# Mutations in a minibinder against a Helicobacter GTP cyclohydrolase 1 type 2 homolog

The target was a GTP cyclohydrolase 1 type 2 homolog from Helicobacter.

Target sequence: MRVAYFYAVLDGLSPFSLQESWDNSGLNLGSLGSEFERVAISLEATLELAQEVKPKTLILTHHPLFFKPLKNFDPTLYPCNIAQILIQKSCSLIALHTNFDQTHLNAHFASLLGFEGLQAHGFALQGKLESTPLEDLAQQVQERLNPALCAFRAGG

Starting binder sequence: MKKEKKYVLFRDDSGYGFVAELEKDDDDGVTVTIRPFSEDEVDEFDEPEESENYSDVFNEVLFELLQ

Folding the sequences together gives this model.
């Protein structure tokens, strides 16, 4: 399969144009004309992941591999150490970063916490719950995420 | 009148983090904000509550989306 086809599918699901102005969501390594034989998913590219992946893998990450512009390519240092291995294996990498937070991950967390109908507010989801005591809501959140933890009050 | 605010932090096993900010307003309502956070922000959260991490949220959400 060509990287360009998969890139277009991902752009349709979570438009890269929605990313923050400072972000580098999208194709970080490889070319749109490349072919791949398999997909790997990881929060970020690590040296261990790069060493373990098979050749011709399309890697999908949340965190971009290249976040700051490079002034030099030093293969002994992050991120170039990872990039060198992936290039040698004919791998590609697409990041789904702040656009994916907005279109999928924020809503997923809202759903896990039992909140529905929250609205986009910048790069967050936000809403108001009327007639709900703060302590009760904080306990509800704790029970849904981690029932072993106790609820606490800010400033109390 | 001082506002009450609570933060609930979640980190999964891969290190992805989000925060639920809960802020009491003047009419006993609560404003809920759901967003990711960066590690640079952790010191800015006053007395946060934290959850145990046991899932790879990015992997799970993306894998399910691509089915």
């Amino acid at each position: 399969m060509r990287v360009a086809y998969f890139y277009a599918v991902l752009d349709g699901l979570s438009p890269f144009s929605l990313q923050e102005s400072w972000d580098n969501s999208g194709l970080n390594l490889g070319s749109l004309g490349s072919e791949f034989e398999r997909v790997a998913i990881s929060l970020e590219a690590t040296l261990e992941l790069a060493q373990e992946v098979k050749p011709k893998t399309l890697i999908l990450t949340h965190h971009p591999l290249f976040f700051k512009p490079l002034k030099n390519f030093d293969p002994t240092l992050y991120p170039c150490n990872i990039a060198q291995i992936l290039i040698q294996k004919s791998c590609s990498l697409i990041a789904l970063h702040t656009n994916f937070d907005q279109t999928h991950l924020n809503a997923h967390f809202a759903s896990l916490l039992g909140f529905e109908g929250l609205q986009a507010h910048g790069f967050a989801l936000q809403g108001k719950l009327e007639s709900t005591p703060l302590e009760d809501l904080a306990q509800q959140v704790q029970e849904r995420l981690n029932p072993a933890l106790c609820a606490f009050r800010a400033g109390g | 009148m001082k506002k009450e605010k609570k933060y609930v932090l979640f980190r999964d096993d891969s290190g992805y983090g989000f925060v639920a900010e809960l802020e009491k307003d003047d009419d006993d309502g609560v404003t809920v904000t759901i967003r990711p956070f960066s590690e640079d922000e952790v010191d800015e959260f006053d007395e946060p509550e934290e959850s145990e991490n046991y899932s790879d949220v990015f992997n799970e959400v993306l894998f399910e989306l691509l089915q």

However plausible, the structures and binding effects reported here were computed, not measured.

## Round 1: Phe18Glu and Glu49Tyr

Binder Phe18 rested against target Phe109, Leu113 and Leu145, while Glu49 only grazed target Gln142 and Arg153. Phe18Glu with Glu49Tyr gave a far better predicted binder, and both mutations were carried forward.

Tyr49 lay against target Gln142, and its broad ring may have covered that helix better than glutamate had. Glu18 kept contact with target Phe109 but approached the like-charged Asp101, hardly an obvious advantage. Binder Val8 and Phe10 took up the leucines it had left, so repacking may also have helped.

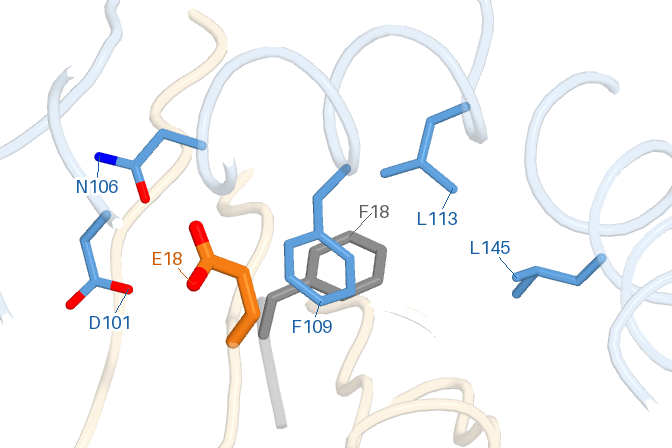
Phe18Glu beside target Asp101, Phe109, Leu113 and Leu145, with the old side chain gray, the new one orange and target residues blue. The close-ups each come from a single predicted structure, whose polar contacts are dashed; the text counts only contacts that most of the models share.

## Round 2: Lys24His and Gly29Arg

Binder Lys24 touched target Leu134, and Gly29 skimmed target Lys128 and Leu129. Relative to the best design so far, Lys24His with Gly29Arg greatly weakened the predicted association, and the pair was discarded.

His24 still met target Leu134, while Arg29 lay against target Lys128. Bringing positive side chains together may have been costly, although the histidine could also have contributed.

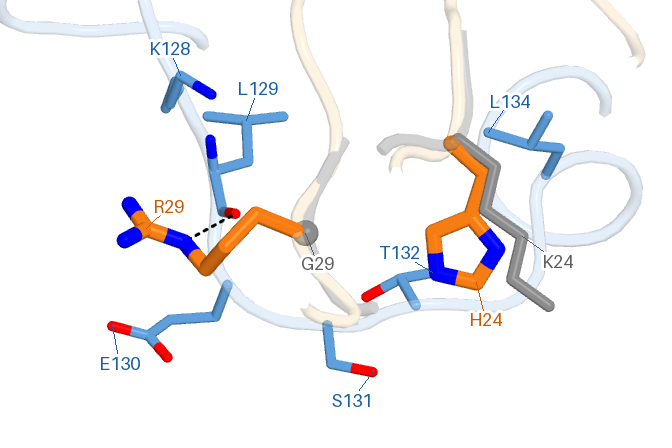
Gly29Arg and Lys24His near target Lys128, Leu129 and Leu134.

## Round 3: Lys5Phe, Asn59Tyr and Leu62Phe

Binder Lys5 scarcely reached target Leu134, Asn59 touched target Ile41, and Leu62 sat among target Ile41, Leu60, Leu96 and Phe100. The binder carrying Lys5Phe, Asn59Tyr and Leu62Phe showed a large loss of predicted affinity and was set aside.

Phe5 met target Leu134 and Ala138, Tyr59 added Ser42, and Phe62 lost Phe100. Binder Glu4, Lys6 and Val8 gave up contacts as Tyr7 gained others, suggesting that the first strand had shifted unfavorably.

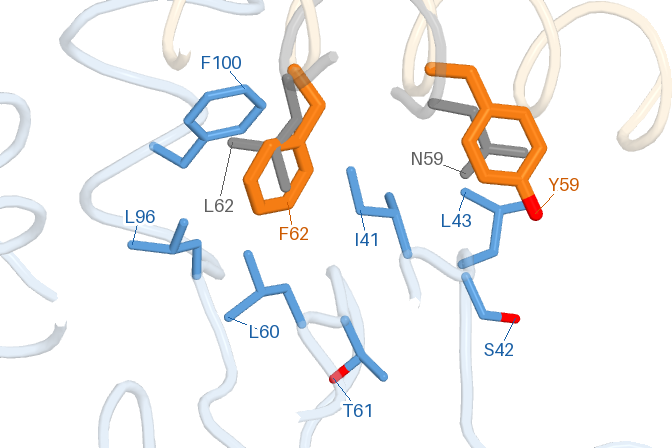
Leu62Phe and Asn59Tyr among target Ile41, Ser42, Leu60, Leu96 and Phe100.

## Round 4: Val8Ile, Ser51Asn and Val57Phe

Binder Val8 contacted target Leu113, Val141 and Leu145, Ser51 touched Leu145, and Val57 met His108 and Phe109. Judged against the best design so far, the Val8Ile, Ser51Asn and Val57Phe variant had a firmer predicted hold. All three mutations were carried forward.

Phe57 spread across target Leu105, His108, Phe109, Leu112 and Phe152, a largely nonpolar surface suited to an aromatic ring. Asn51 hydrogen-bonded to target Gln142 and added Leu149, whereas Ile8 retained only Val141. The ring and the hydrogen bond were both plausible sources of the gain.

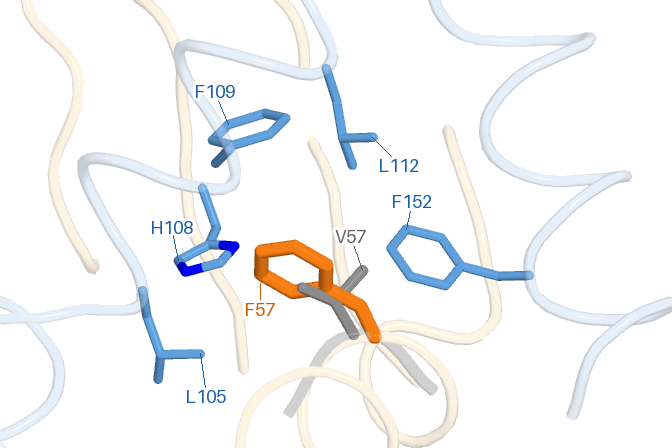
Val57Phe with target Leu105, His108, Phe109, Leu112 and Phe152.

## Round 5: Asp12Ile, Leu62Asn and Leu66Met

Binder Asp12 touched target Leu43 near the like-charged Glu44, Leu62 occupied the hydrophobic patch around target Leu60 and Leu96, and Leu66 met target Phe6. Asp12Ile, Leu62Asn and Leu66Met made a much worse predicted binder and were dropped.

Ile12 kept target Leu43, and Met66 moved from Phe6 to Ile41. Asn62 only brushed target Ile41 and Phe100. A short polar amide probably could not replace leucine on so greasy a surface.

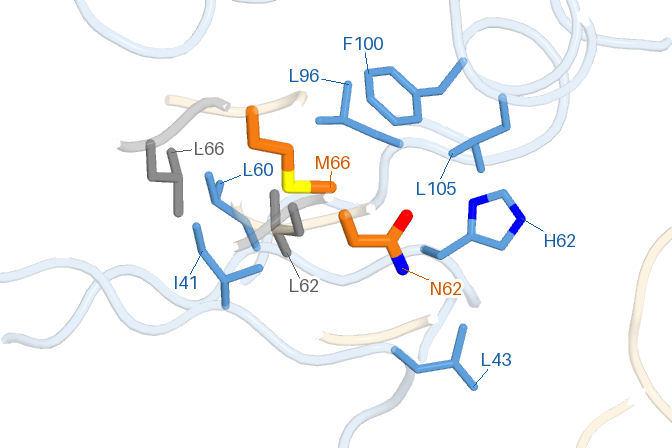
Leu66Met and Leu62Asn near target Ile41, Leu60, Leu96 and Phe100, with the old binder laid onto the new pose.

## Round 6: Glu4Tyr, Phe57Ser and Asn59Ala

Binder Glu4 leaned on target Leu134, Phe57 covered the surface around target Phe109, and Asn59 touched target Ile41. Together, Glu4Tyr, Phe57Ser and Asn59Ala sharply weakened the modelled association, and none was retained.

Tyr4 and Ala59 hardly reached their former partners, and Ser57 kept only target Phe109. Losing the ring's nonpolar coverage was the likeliest cause, though it was not tested alone.

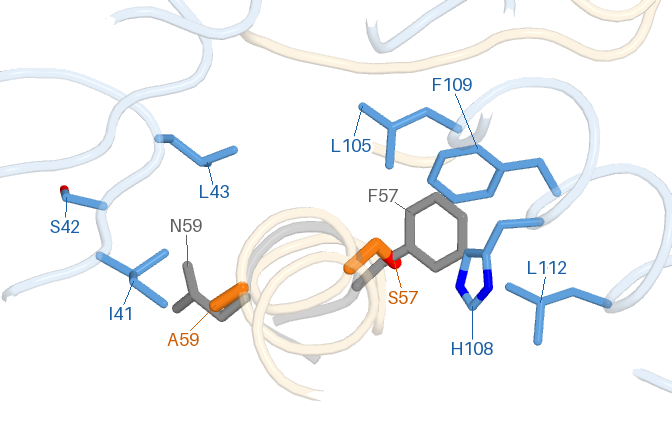
Phe57Ser and Asn59Ala near target Ile41, Leu105, His108, Phe109 and Leu112.

## Round 7: Phe58Val and Asn59Glu

Binder Phe58 nestled among target Ile41, Ser42, Leu43, Thr61, His62, Phe100 and Leu105, with Asn59 alongside on Ile41. Compared with the best design so far, the binder carrying Phe58Val and Asn59Glu lost predicted affinity and was rejected.

Val58 reached only target Leu43, His62 and Leu105. Glu59 added target Ser42 and a hydrogen bond to the Leu43 backbone, which apparently did not compensate for the space left by the ring.

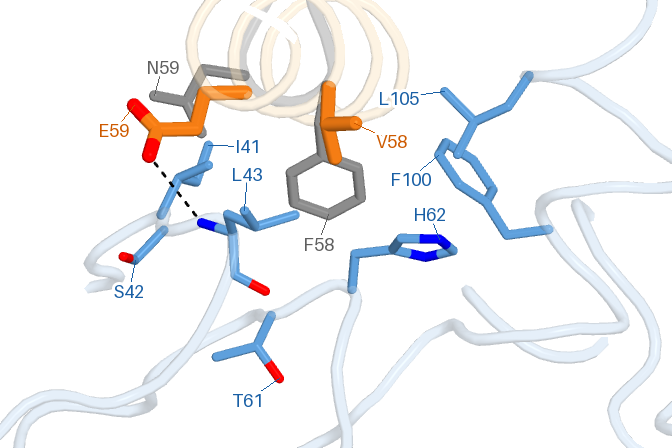
Phe58Val and Asn59Glu among target Ile41, Leu43, Thr61, His62 and Phe100.

## Round 8: Asp12Glu, Glu23Tyr and Leu66Val

Binder Asp12 lay against target Leu43, Glu23 grazed Leu134, and Leu66 touched Phe6. The predicted hold of the Asp12Glu, Glu23Tyr and Leu66Val variant was neither appreciably firmer nor looser, so the best design so far stood.

Glu12 and Val66 preserved the same packing partners, and Tyr23 remained peripheral. A smaller aliphatic side chain seemed sufficient for target Phe6.

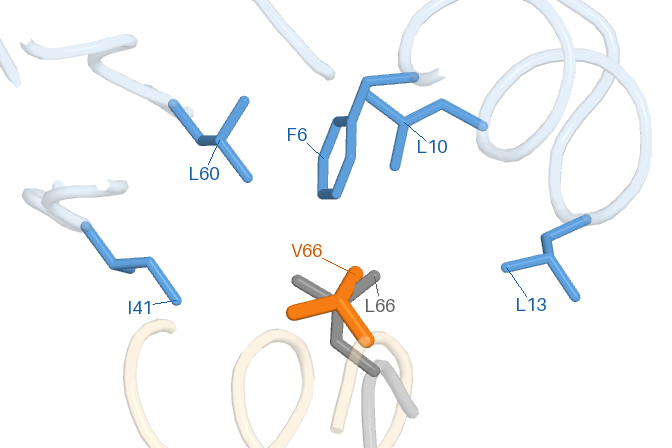
Leu66Val near target Phe6, Leu10 and Leu13.

## Round 9: Gly29Glu and Asn59Glu

Binder Gly29 made glancing contact with target Leu129 and Ser131, and Asn59 rested on Ile41. Gly29Glu with Asn59Glu brought essentially no change in predicted binding and was not adopted.

Glu29 formed a salt bridge with target Lys128, and Glu59 added Ser42. Exposed ion pairs often gain little because water competes for the charges. The tolerance of Glu59 here pointed to Phe58Val as the liability in round 7.

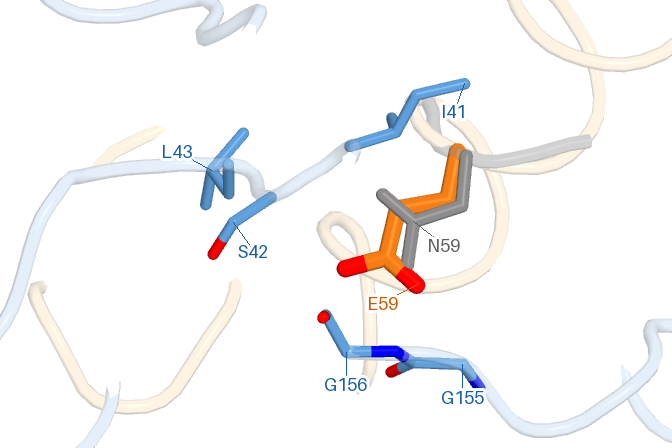
Asn59Glu beside target Ile41, Ser42 and Leu43.

## Round 10: Tyr16His, Asp28Gly and Leu62Phe

Binder Tyr16 touched target His63, Asp28 hydrogen-bonded to target Ser131, and Leu62 sat in its hydrophobic patch. Tyr16His, Asp28Gly and Leu62Phe did not appreciably alter the predicted association and were left behind.

His16 contacted target Leu43 and hydrogen-bonded to target His62, while Gly28 preserved the backbone bond to Ser131. Phe62 kept all the leucine's partners and added target Leu10. The patch could apparently accept a ring, making Leu62Phe alone an unlikely explanation for round 3.

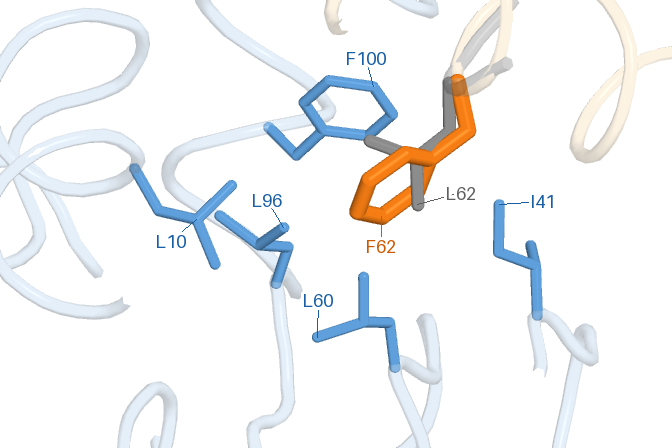
Leu62Phe among target Leu10, Ile41, Leu60, Leu96 and Phe100.

## Round 11: Asp28Glu, Ile34Val and Asn59Lys

Binder Asp28 bonded to target Ser131, and Asn59 touched Ile41. Ile34 contacted target Asn106, Phe109, Ala110 and Leu118 while pairing its backbone with Leu125. The binder carrying Asp28Glu, Ile34Val and Asn59Lys showed about the same predicted affinity and was not pursued.

Glu28 traded target Ser131 for a salt bridge with Lys128, and Lys59 stayed on Ile41. Val34 lost target Leu118 but preserved the strand pairing, which probably mattered more.

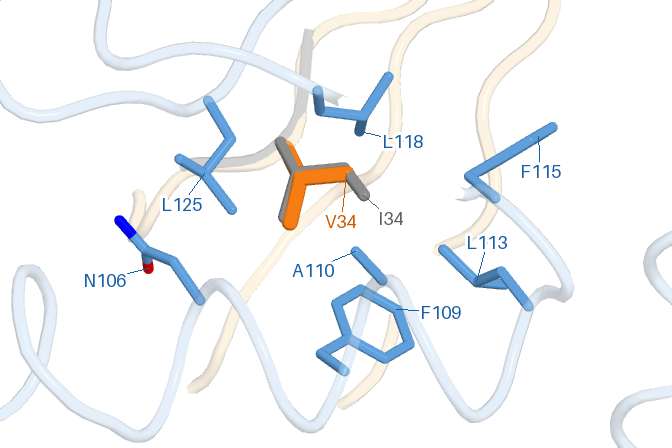
Ile34Val with target Asn106, Phe109, Ala110, Leu118 and Leu125.

## Round 12: Ser14Lys and Gly29Glu

Binder Ser14 lay at the fringe of target Leu43 and Glu44, and Gly29 skimmed Leu129 and Ser131. The Ser14Lys and Gly29Glu variant's computed hold was much the same, leaving the best design so far in place.

Lys14 formed a salt bridge with target Glu44, and Glu29 again paired with Lys128. Complementary charges at these edges seemed to add little.

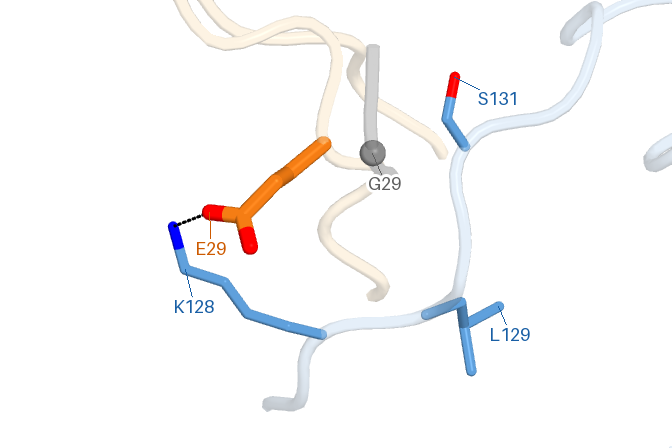
Gly29Glu near target Lys128, Leu129 and Ser131.

## Round 13: Glu4Gln and Asn59Glu

Binder Glu4 contacted target Leu134, and Asn59 contacted Ile41. Glu4Gln with Asn59Glu produced no clear change in predicted binding, and neither was kept.

Gln4 drew back from target Leu134, while Glu59 again spanned Ile41 and Ser42. Both differences were presumably too minor to matter.

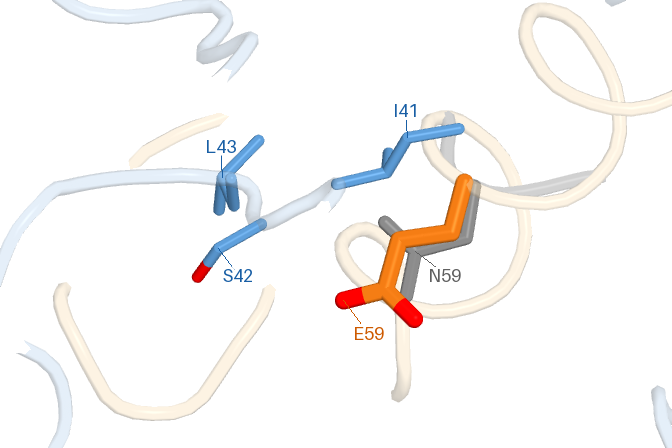
Asn59Glu with target Ile41, Ser42 and Leu43.

## Round 14: Glu23Asp, Ser55Trp and Asn59His

Binder Glu23 grazed target Leu134, Ser55 touched Leu43, and Asn59 touched Ile41. Relative to the best design so far, Glu23Asp, Ser55Trp and Asn59His greatly weakened the predicted association and were discarded.

Asp23 made no lasting contact, and Trp55 and His59 found no new partners. Farther away, binder Lys6 lost target Glu135 and Ala138, and binder Phe10 lost Leu149. The bulky rings may have displaced the binder, but the local contacts did not explain the loss.

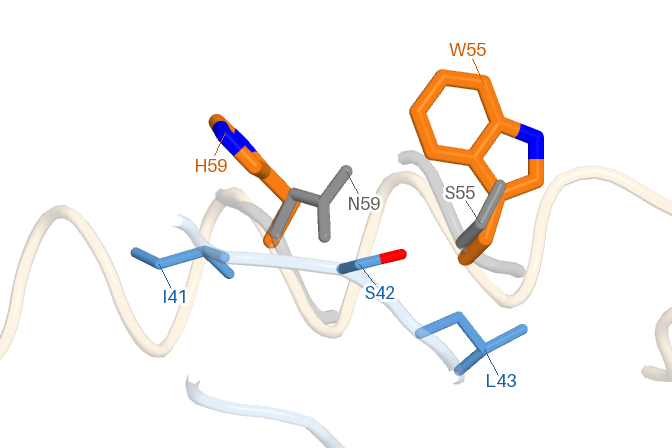
Asn59His and Ser55Trp beside target Ile41, Ser42 and Leu43.

## Round 15: Asp12Ser and Glu23Arg

Binder Asp12 touched target Leu43 close to Glu44, and Glu23 lay just within reach of Leu134. The binder carrying Asp12Ser and Glu23Arg showed little change in expected affinity and was not taken further.

Ser12 removed the charge near target Glu44 but largely released Leu43, and Arg23 stayed marginal. The repulsion was probably mild, or its relief was offset by the lost packing.

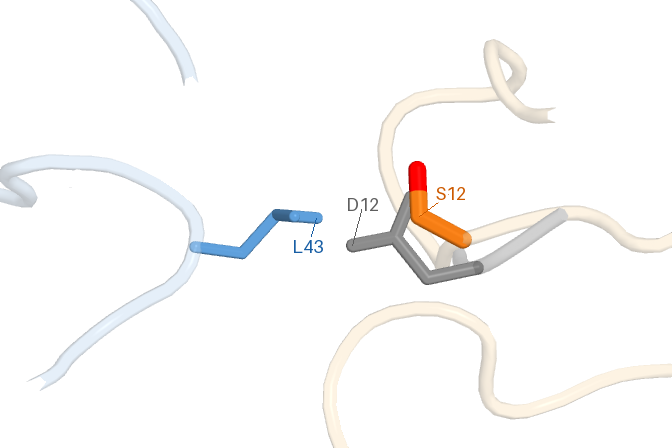
Asp12Ser beside target Leu43.

## Round 16: Glu18Arg and Asn51Leu

Binder Glu18 lay against target Leu105 and Phe109, while Asn51 hydrogen-bonded to target Gln142 and touched Leu145 and Leu149. The Glu18Arg and Asn51Leu variant had a looser predicted hold and was rejected.

Arg18 kept its packing and gained a salt bridge with target Asp101 and a hydrogen bond to Asn106. Leu51 met target Phe109 and Leu145 but gave up Gln142 and Leu149. That sacrifice, or the cost of stripping water from arginine, may have outweighed the new bonds.

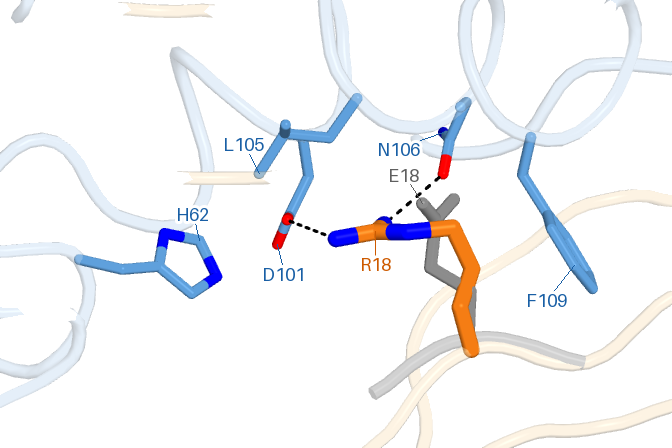
Glu18Arg with target Asp101, Leu105, Asn106 and Phe109.

## Round 17: Ile8Phe, Val19Trp and Tyr49Ile

Binder Ile8 touched target Val141, and Val19 grazed Phe109. Tyr49 by now hydrogen-bonded to target Glu135 and lay along Ala138, Gln139 and Gln142. Ile8Phe, Val19Trp and Tyr49Ile gave a far worse predicted binder and were dropped.

Phe8 extended over target Ala138, Val141, Gln142 and Leu145, while Trp19 stayed peripheral. Ile49 only brushed target Gln142, and binder Lys6 lost its salt bridge with Glu135. Removing the tyrosine's ring and hydroxyl probably loosened this region, although crowding by Phe8 was also possible.

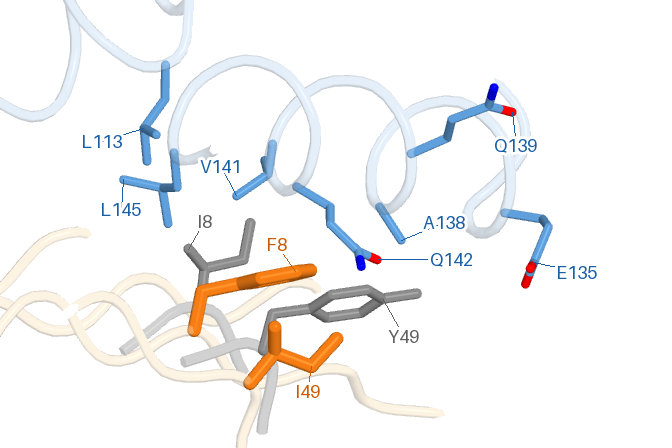
Ile8Phe and Tyr49Ile along target Glu135, Ala138, Gln139, Val141 and Gln142.

## The final design

The best design overall came from round 4 and carried Val8Ile, Phe18Glu, Glu49Tyr, Ser51Asn and Val57Phe. It was predicted to bind far better than the starting design, with a confidently modelled interface.

Final binder sequence: MKKEKKYILFRDDSGYGEVAELEKDDDDGVTVTIRPFSEDEVDEFDEPYENENYSDFFNEVLFELLQ

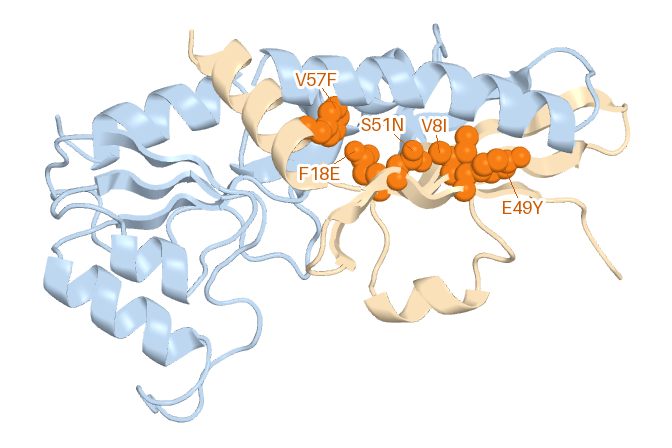
The final complex, with the target pale blue, the binder pale orange and side chains that differ from the start as orange spheres.

## What the target wants from a binder

The predictions favored large hydrophobic side chains on the binder's second helix: Phe57 across target Leu105, Phe109 and Leu112, Phe58 between target Ile41, His62 and Phe100, and leucine or phenylalanine at 62 against target Leu60 and Leu96. Binder Val30, Val32 and Ile34 supplied backbone pairing with target Leu129, Gly127 and Leu125, and valine also served at 34.

Along target Glu135 to Leu149, the favored design combined packing with hydrogen bonds through Tyr49 and Asn51, supported by Lys6 and Ile8. Glu18 belonged to that design, although its own benefit was never isolated.

The predictions argued against small or polar replacements at binder positions 57, 58 and 62, against giving up Tyr49 or Asn51, and against arginine at 29 beside target Lys128. Variants with a ring at 55 or 59 also fared poorly, whereas glutamate and lysine were tolerated at 59. These cautions remained inferences, since every mutation came with others. Extra salt bridges at the edges brought no clear predicted gain.